# Mutating a minibinder against a Paracoccaceae DUF6455 protein

The target was a DUF6455 domain-containing protein from Paracoccaceae.

Target sequence: MIGYSETPLAWGLTRGMARVLGVNLAAAVVEGWLSRKELGHLVDRCEACSQKAACSAWLATAAGGPCPPVFCPNKSALEVLSLRH

Starting binder sequence: SNHSLYHLGVIPMSEQDMKDDIILARLDRKKDIKDGKISKKQALEKILEIEDKLINRFRESLLAKGISKKETDRIVKKLKIKHRKQAIAFVKKQ

A model of the two together, with the target as the first chain:
């Protein structure tokens, strides 16, 4: 299973993007709203993303628009998760 | 602020983020024990390794936020003791 030690940058960016939408990914897994496998897929998509520098810059503005940027490969998945809570 | 850490190229980690990641690491090893992939001893060793990395990453976030080395060392020492005890207790229950 993919975790922090394998991909710390992708892990941190995935968490940061989820946080903009008010989603706690670890709590979602513990509470059963998100499978551990799907959490791994979120991080894998972020690791494969060529836009990590743009993601970091977007997160740095702290503004947090109402939704993830269009380039984010996890945009749809995170938006769905945010609707559950 | 976590916002300013992204400007410095540092991925922020709060204490809660560290705790959440520790929980996930323990649950992953619990599954590995249940599936017969590793022993309890191997699971504890891996959990402690991951916890040390996570606590050290949290240490880096504290320093980057401007918390003094002295205060940071005090916080980290308490966290290492606490989470080591928790890891041992967690594995014993498996």
């Amino acid at each position: 299973m993919i975790g922090y030690s394998e991909t710390p940058l992708a892990w941190g960016l995935t968490r940061g993007m989820a946080r903009v939408l008010g989603v706690n990914l670890a709590a979602a897994v513990v509470e059963g709203w998100l499978s551990r496998k799907e959490l791994g897929h979120l991080v894998d998509r972020c690791e494969a993303c060529s836009q990590k520098a743009a993601c970091s810059a977007w997160l740095a503005t702290a503004a947090g628009g109402p939704c993830p940027p269009v380039f984010c490969p996890n945009k749809s998945a995170l938006e769905v998760l945010s609707l559950r809570h | 602020s976590n916002h300013s850490l992204y400007h410095l190229g540092v991925i922020p980690m709060s204490e809660q983020d560290m705790k959440d990641d520790i929980i996930l690491a323990r649950l992953d090893r619990k599954k590995d024990i249940k599936d017969g992939k590793i022993s309890k001893k191997q699971a504890l060793e891996k959990i402690l390794e991951i916890e040390d990395k996570l606590i050290n990453r949290f240490r880096e976030s504290l320093l980057a936020k401007g918390i003094s080395k002295k205060e940071t060392d005090r916080i980290v020492k308490k966290l290492k003791i606490k989470h080591r005890k928790q890891a041992i207790a967690f594995v014993k229950k498996q």

Nothing here was measured in a lab: the structures and binding effects are all computational predictions.

## Helix 2 aspartates and the contacts with target Tyr4

For the p.Asp17Met/p.Asp20Asn variant, the expected binding was far weaker than the starting design's. In helix 2, binder Asp17 had formed salt bridges with target Arg15 and Arg19, while binder Asp20 had hydrogen-bonded to target Asn24 and rested against Ala26. The variant could not be placed reliably on the target. Removing negative charge beside those arginines was a plausible cause, and the starting design remained the running best.

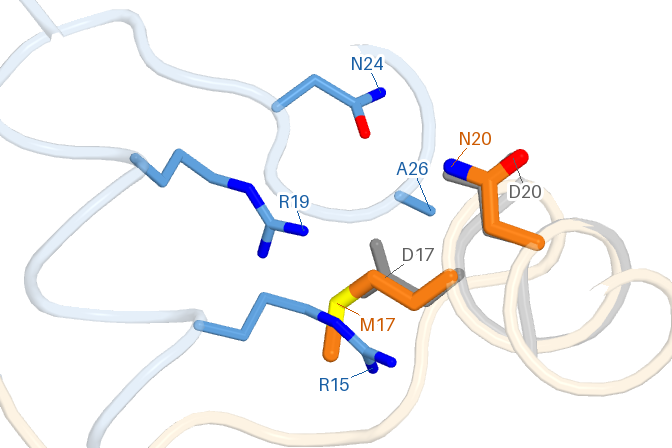
Binder p.Asp17Met/p.Asp20Asn laid onto the earlier pose near target Arg15, Arg19, Asn24 and Ala26, with old side chains gray, new ones orange and target residues blue. In every panel, a dashed line is a polar contact in that particular model; some don't hold up in repeat predictions, and the text doesn't count them.

Per the model, p.Asp17Gly/p.Leu54Thr probably impaired recognition of the target severely. Binder Gly17 had no side chain for salt bridges and only grazed target Arg15. In helix 3, binder Thr54 kept no stable contact where leucine had packed against target Tyr4, and the binder shifted. Either loss could have mattered, and glycine also tends to destabilize helices.

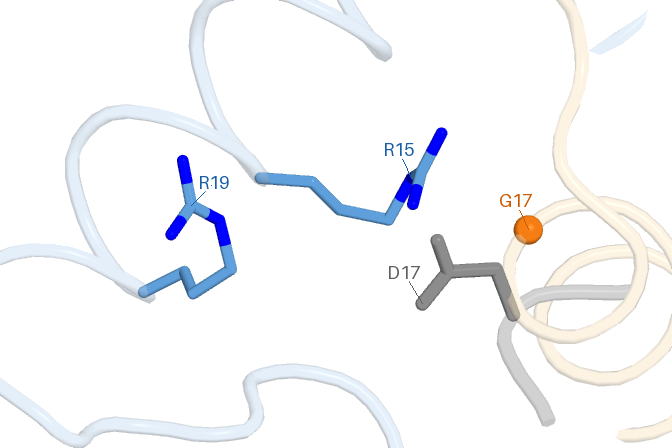
Binder p.Asp17Gly with target Arg15 and Arg19.

With the binder carrying p.Ile11Val/p.Arg57His, its predicted affinity rose sharply. In the binder's loop, Val11 still touched target Gly12 but gave up isoleucine's contact with Leu9. In helix 3, binder His57 packed against target Tyr4 as arginine had, and added a hydrogen bond to it. A compact ring offering both packing and polar contact seemed a good match for tyrosine, although neither mutation was tested alone. Both were carried forward in the new running best.

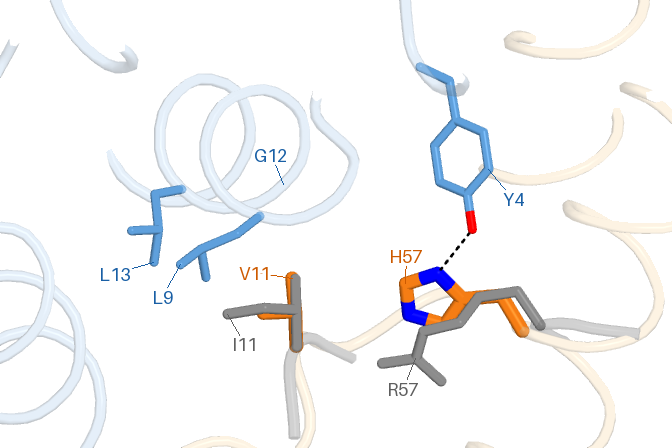
Binder p.Ile11Val/p.Arg57His with target Tyr4, Leu9, Gly12 and Leu13.

When p.Asp20Leu/p.Lys53Ile was made, the binder was predicted to bind much worse than the running best. Binder Asp20 had lain against target Ala26, and binder Lys53 in helix 3 had only brushed target Tyr4 and Ser5. The variant had no dependable docking arrangement. Those modest contacts did not explain so large a drop, though hydrophobic side chains may have suited these positions poorly.

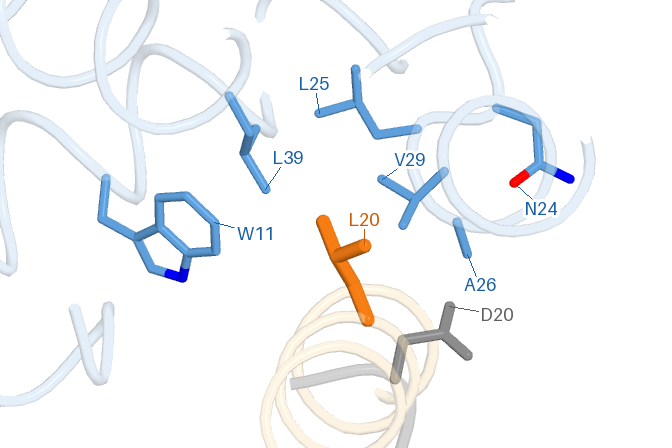
Binder p.Asp20Leu with target Trp11, Asn24, Ala26 and Val29.

A look at p.Asp21Lys/p.Asp28Glu showed a large loss of predicted binding. Binder Asp21 in helix 2 had packed against target Trp11, hydrogen-bonded to it and formed a salt bridge with Arg15. Further along, binder Asp28 had paired with target Arg36. No trustworthy complex emerged. Glutamate preserved the charge at 28, so placing a positive lysine beside target Arg15 looked like the more disruptive change.

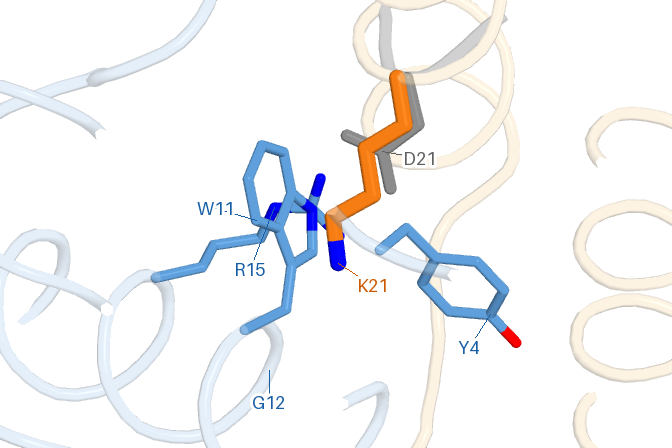
Binder p.Asp21Lys laid onto the earlier pose near target Trp11 and Arg15.

For p.His3Leu/p.His57Leu, we'd have expected far weaker binding than the running best's. Binder His3 in helix 1 had packed against target Ala60, Thr61 and Ala62 and hydrogen-bonded to the Thr61 backbone. Neither leucine held a lasting contact, so the hydrogen bond from binder position 57 to target Tyr4 went too. The binder moved, and its Val11 left target Gly12. Hydrophobic bulk apparently could not replace the polar ring at one or both sites.

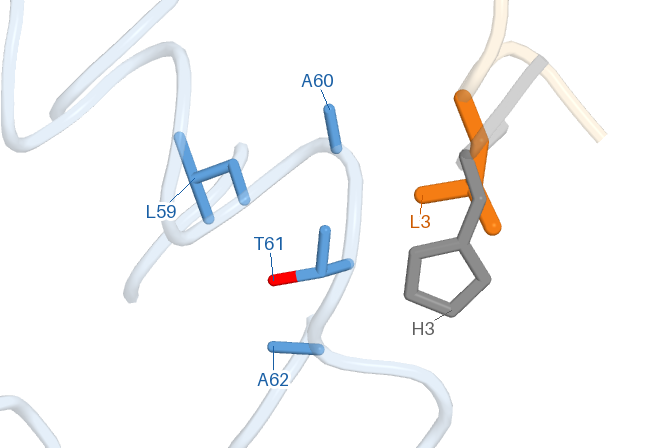
Binder p.His3Leu with target Leu59, Ala60, Thr61 and Ala62.

According to the model, p.Asp21Pro/p.Lys46Ser probably did serious harm to recognition. The binding arrangement became uncertain. Binder Lys46 in helix 3 had made only glancing contact with target Ser5 and Glu6, which made position 21 the likelier culprit. Proline could not reproduce aspartate's polar interactions with target Trp11 and Arg15, and it may also have distorted helix 2.

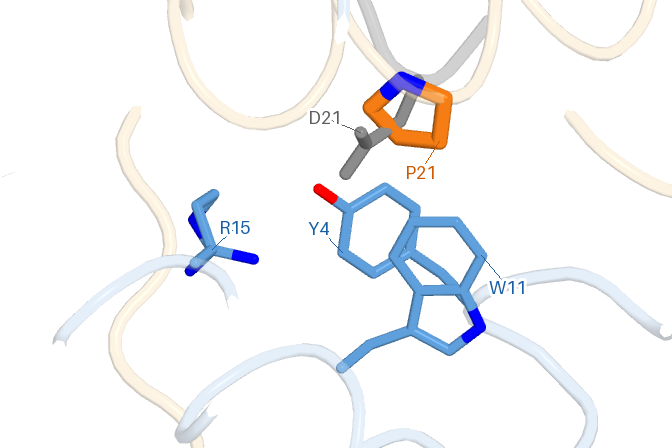
Binder p.Asp21Pro with target Tyr4, Trp11 and Arg15.

Given p.Asp17Trp/p.His57Trp, the binder's computed affinity fell steeply. Binder Trp17 traded the salt bridges for packing against target Arg19, Gly22, Val23 and Asn24. Binder Trp57 lay against target Arg15 instead of Tyr4. In the shifted complex, binder His3 also lost target Ala60 and Ala62. The large rings found new surfaces to touch, but these seemingly did not repay the lost polar interactions.

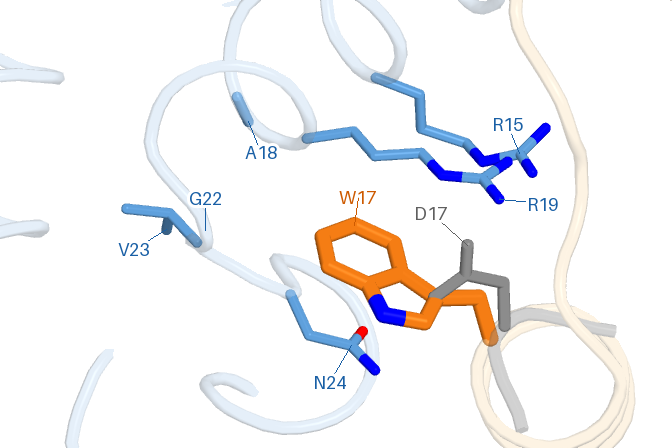
Binder p.Asp17Trp with target Arg15, Arg19, Gly22, Val23 and Asn24, the old binder laid onto the new pose.

## Helix 3 and the acidic face of helix 2

Once p.Lys53Met/p.Leu54Tyr was introduced, modelled binding was much worse. Binder Met53 settled against target Ser5, which lysine had only skimmed, and binder Tyr54 retained the packing on target Tyr4. However, binder His57 lost its hydrogen bond to that tyrosine, and binder Met13 lost contact with it. The new side chains may have disturbed how their neighbors fitted around the ring.

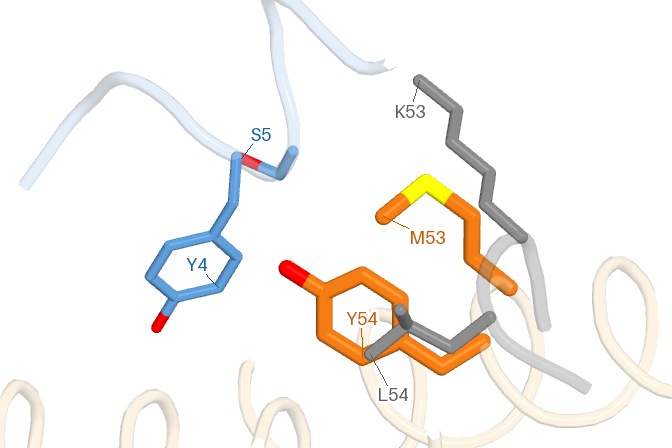
Binder p.Lys53Met/p.Leu54Tyr with target Tyr4 and Ser5.

Checking p.Asp17Ala/p.Asp28Gln revealed a severe drop in predicted binding. The mutations removed the binder charges that had paired with target Arg15 and Arg19 at one end of helix 2 and Arg36 at the other. The model found no convincing placement. Alanine and glutamine both sit comfortably in helices, so lost charge pairing was a likelier explanation than a damaged helix.

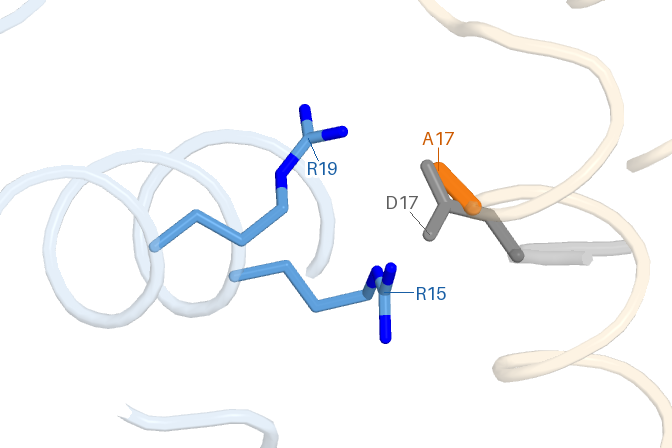
Binder p.Asp17Ala with target Arg15 and Arg19.

For the p.Ile23Arg/p.Leu54Arg variant, expected binding fell far short of the running best's. Binder Arg23 in helix 2 packed against target Val30, which isoleucine had scarcely reached, and binder Arg54 still lay against target Tyr4. Yet binder His57 lost its hydrogen bond to that tyrosine, and binder Leu24 came off target Trp11. Extra positive charge may also have been unwelcome opposite an arginine-bearing surface.

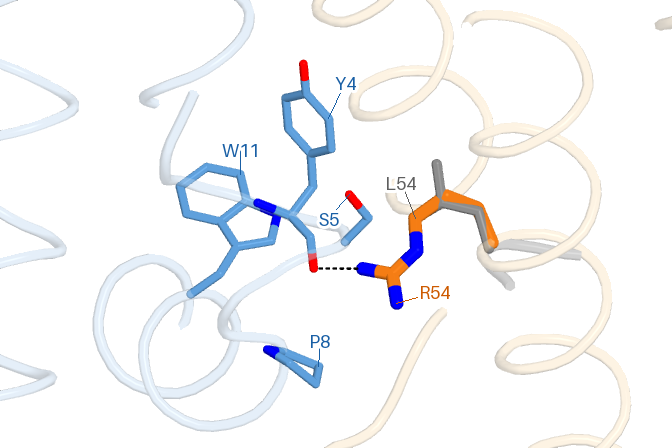
Binder p.Leu54Arg with target Tyr4, Ser5, Pro8 and Trp11.

Per the model, p.Asp21Ser/p.His57Phe probably weakened recognition greatly. No reliable complex was obtained. Serine at binder position 21 lacked the charge to pair with target Arg15, while phenylalanine at 57 kept a ring but lacked the nitrogens histidine could use to hydrogen-bond to target Tyr4. Either deficit could have contributed.

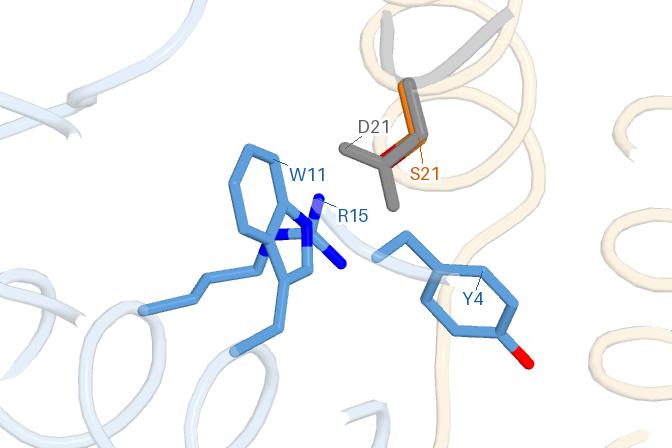
Binder p.Asp21Ser laid onto the earlier pose near target Tyr4, Trp11 and Arg15.

With p.Asp20Glu/p.Leu54Phe in place, predicted affinity dropped a long way. The longer binder Glu20 kept its contact with target Ala26, reached Arg15 and Arg19 for salt bridges and hydrogen-bonded to Asn24. Binder Phe54, however, held no consistent contact. The binder shifted, and its His57 lost the hydrogen bond to target Tyr4. New salt bridges evidently did not guarantee a better design, perhaps because the fit around that tyrosine suffered.

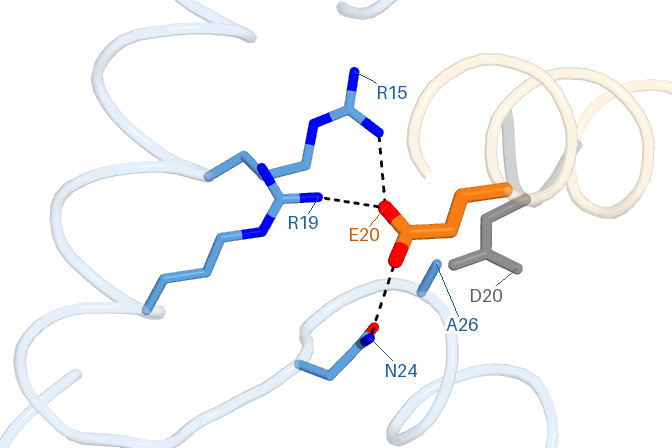
Binder p.Asp20Glu with target Arg15, Arg19, Asn24 and Ala26.

## Helix 1 and the contacts along helix 2

When p.His3Asn/p.Leu54Ile was made, the binder was predicted to bind worse, though the drop was less severe than the earlier ones. Binder Asn3 still touched target Ala60 but lost Thr61 and Ala62, along with the backbone hydrogen bond. Binder Ile54 preserved the packing on target Tyr4, and binder Tyr6 gained contact with target Leu13 and Ser56. Retaining a leucine-sized hydrophobic group at 54 may have limited the damage.

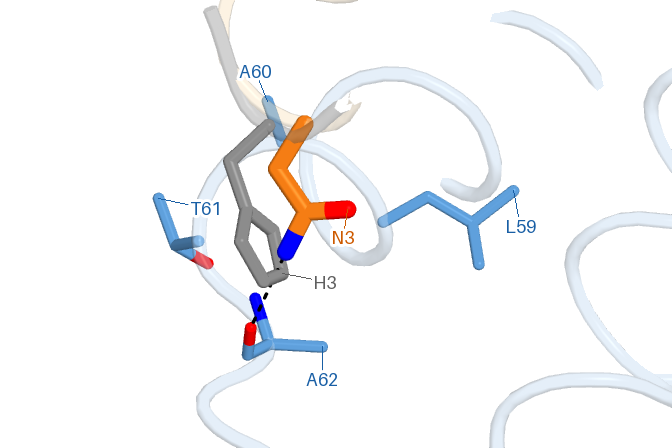
Binder p.His3Asn with target Leu59, Ala60, Thr61 and Ala62.

A look at p.His3Gln/p.Leu54Gln showed heavily impaired binding in the model. Binder Gln3 touched target Ala60 and hydrogen-bonded to the backbone of Ala62 instead of Thr61. Binder Gln54 stayed against target Tyr4, but binder His57 lost its hydrogen bond there, and binder Asp21 no longer packed on target Trp11. As with tyrosine and arginine at 54, merely touching the target's ring seemed insufficient.

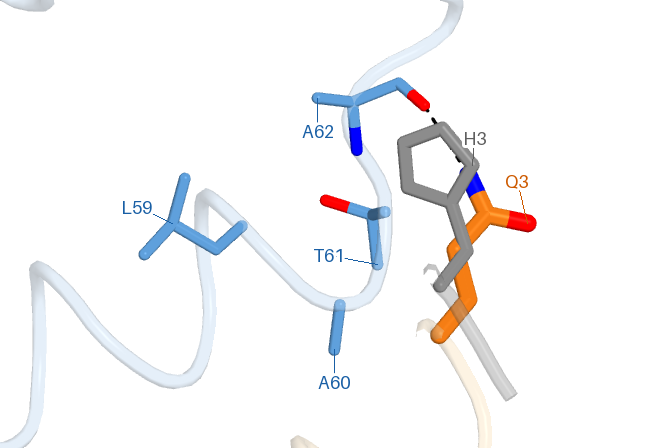
Binder p.His3Gln with target Leu59, Ala60, Thr61 and Ala62.

For p.Asp21Asn/p.His57Gln, we'd have expected binding far below the running best's. Binder Asn21 kept both the packing and the hydrogen bond with target Trp11, but being neutral, it lost the salt bridge with Arg15. Binder Gln57 hardly reached target Tyr4. The result suggested that the charge at 21, the ring at 57, or both supplied something an amide could not.

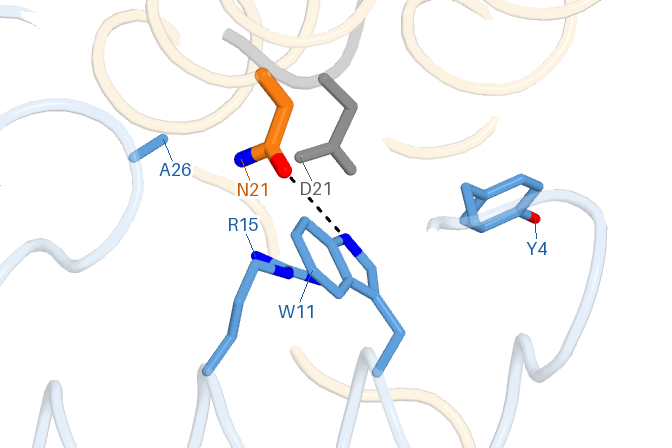
Binder p.Asp21Asn with target Trp11 and Arg15.

Per the model, p.Ile23Thr/p.Glu60Leu probably enhanced recognition of the target. Binder Thr23 only brushed target Val30, as isoleucine had, and binder position 60 in helix 3 had no persistent target contact before or after. Elsewhere, binder His3 gained a hydrogen bond to the target's Ala60 backbone while leaving Ala62, binder Tyr6 gained target Ser56, and binder Val11 gained target Leu13. The mutated residues' own contacts did not explain the gain, which may have been indirect. This variant became the running best, with both mutations carried forward.

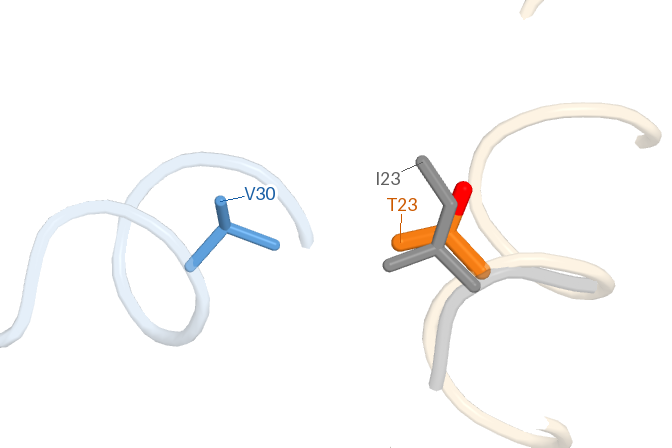
Binder p.Ile23Thr with target Val30.

With the binder carrying p.Tyr6Val/p.Asp21Glu, its computed affinity fell far below that of the new running best. Binder Tyr6 in helix 1 had packed against target Ser56, Leu59 and Ala60, whereas the smaller valine kept no stable contact. Binder Glu21 retained the hydrogen bond to target Trp11 and the salt bridge with Arg15, but packed against Ala26 instead of Trp11. The binder shifted, and its His3 left target Ala60. Losing the tyrosine ring probably loosened helix 1, though glutamate's extra length could also have contributed.

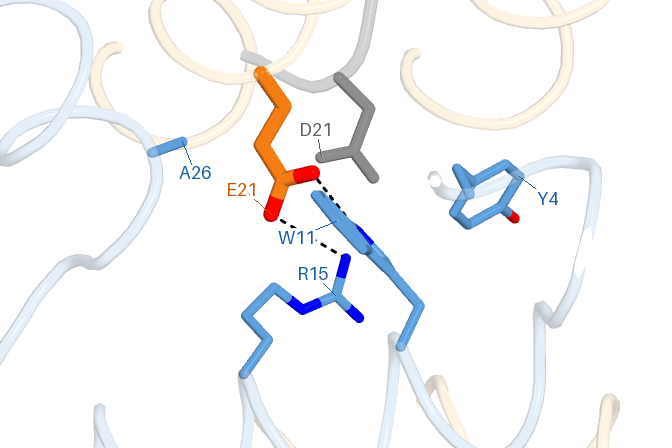
Binder p.Asp21Glu with target Trp11, Arg15 and Ala26.

When p.Thr23Glu/p.Asp28Tyr was made, predicted binding was plainly worse. Binder Glu23 packed against target Val30, and binder Tyr28 lay against target Arg36 in place of the salt bridge. Binder Asp32 took over pairing with that arginine, and binder Leu27 gained target Val29 and Val30, while binder Asp20 lost target Ala26. The replacement salt bridge may have softened the loss, but the variant was not kept.

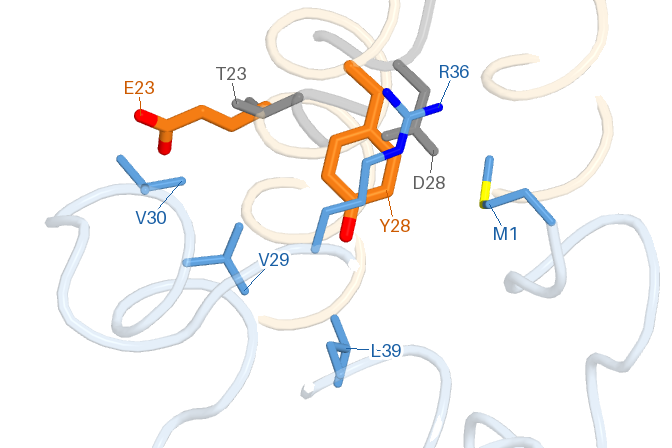
Binder p.Thr23Glu/p.Asp28Tyr with target Val29, Val30 and Arg36.

## The interface as a whole

The best design overall carried p.Ile11Val/p.Ile23Thr/p.Arg57His/p.Glu60Leu. It had a confidently modelled interface and was predicted to bind far better than the starting design.

Final binder sequence: SNHSLYHLGVVPMSEQDMKDDITLARLDRKKDIKDGKISKKQALEKILEIEDKLINHFRLSLLAKGISKKETDRIVKKLKIKHRKQAIAFVKKQ

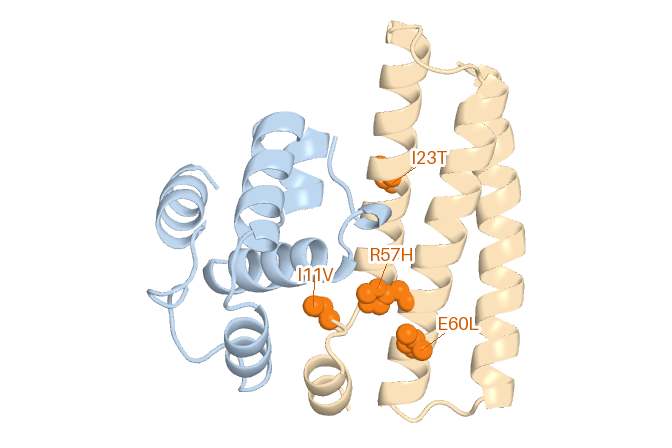
The whole final complex, with the target pale blue, the binder pale orange and side chains that differ from the start shown as orange spheres.

Because mutations always came in pairs, the preferences at individual positions remained inferences. Along helix 2, the predictions favored short acidic side chains: binder Asp17 facing target Arg15 and Arg19, Asp21 facing target Trp11 and Arg15, and Asp28 facing target Arg36. Binder Asp20 rested against target Ala26, and the untested binder Leu24 supplied hydrophobic packing on target Trp11, Ala26 and Val29.

Around target Tyr4, the predictions favored a medium-sized hydrophobic leucine at binder position 54 and a histidine at 57 that could both pack and hydrogen-bond. In helix 1, they favored binder His3 for hydrogen bonding to the target backbone around Ala60, and the large ring of binder Tyr6 against target Ser56, Leu59 and Ala60. The small hydrophobic binder Val11 fitted against target Gly12 and Leu13.

The changes to avoid, by these predictions, were neutralizing or reversing the helix 2 charges, putting proline or glycine in that helix, replacing either contacting histidine, shrinking binder Tyr6, and making binder position 54 aromatic or polar. New contacts alone were a poor guide, and the predictions favored designs that kept the arginine pairings, the fit around target Tyr4 and the helix 1 contacts together.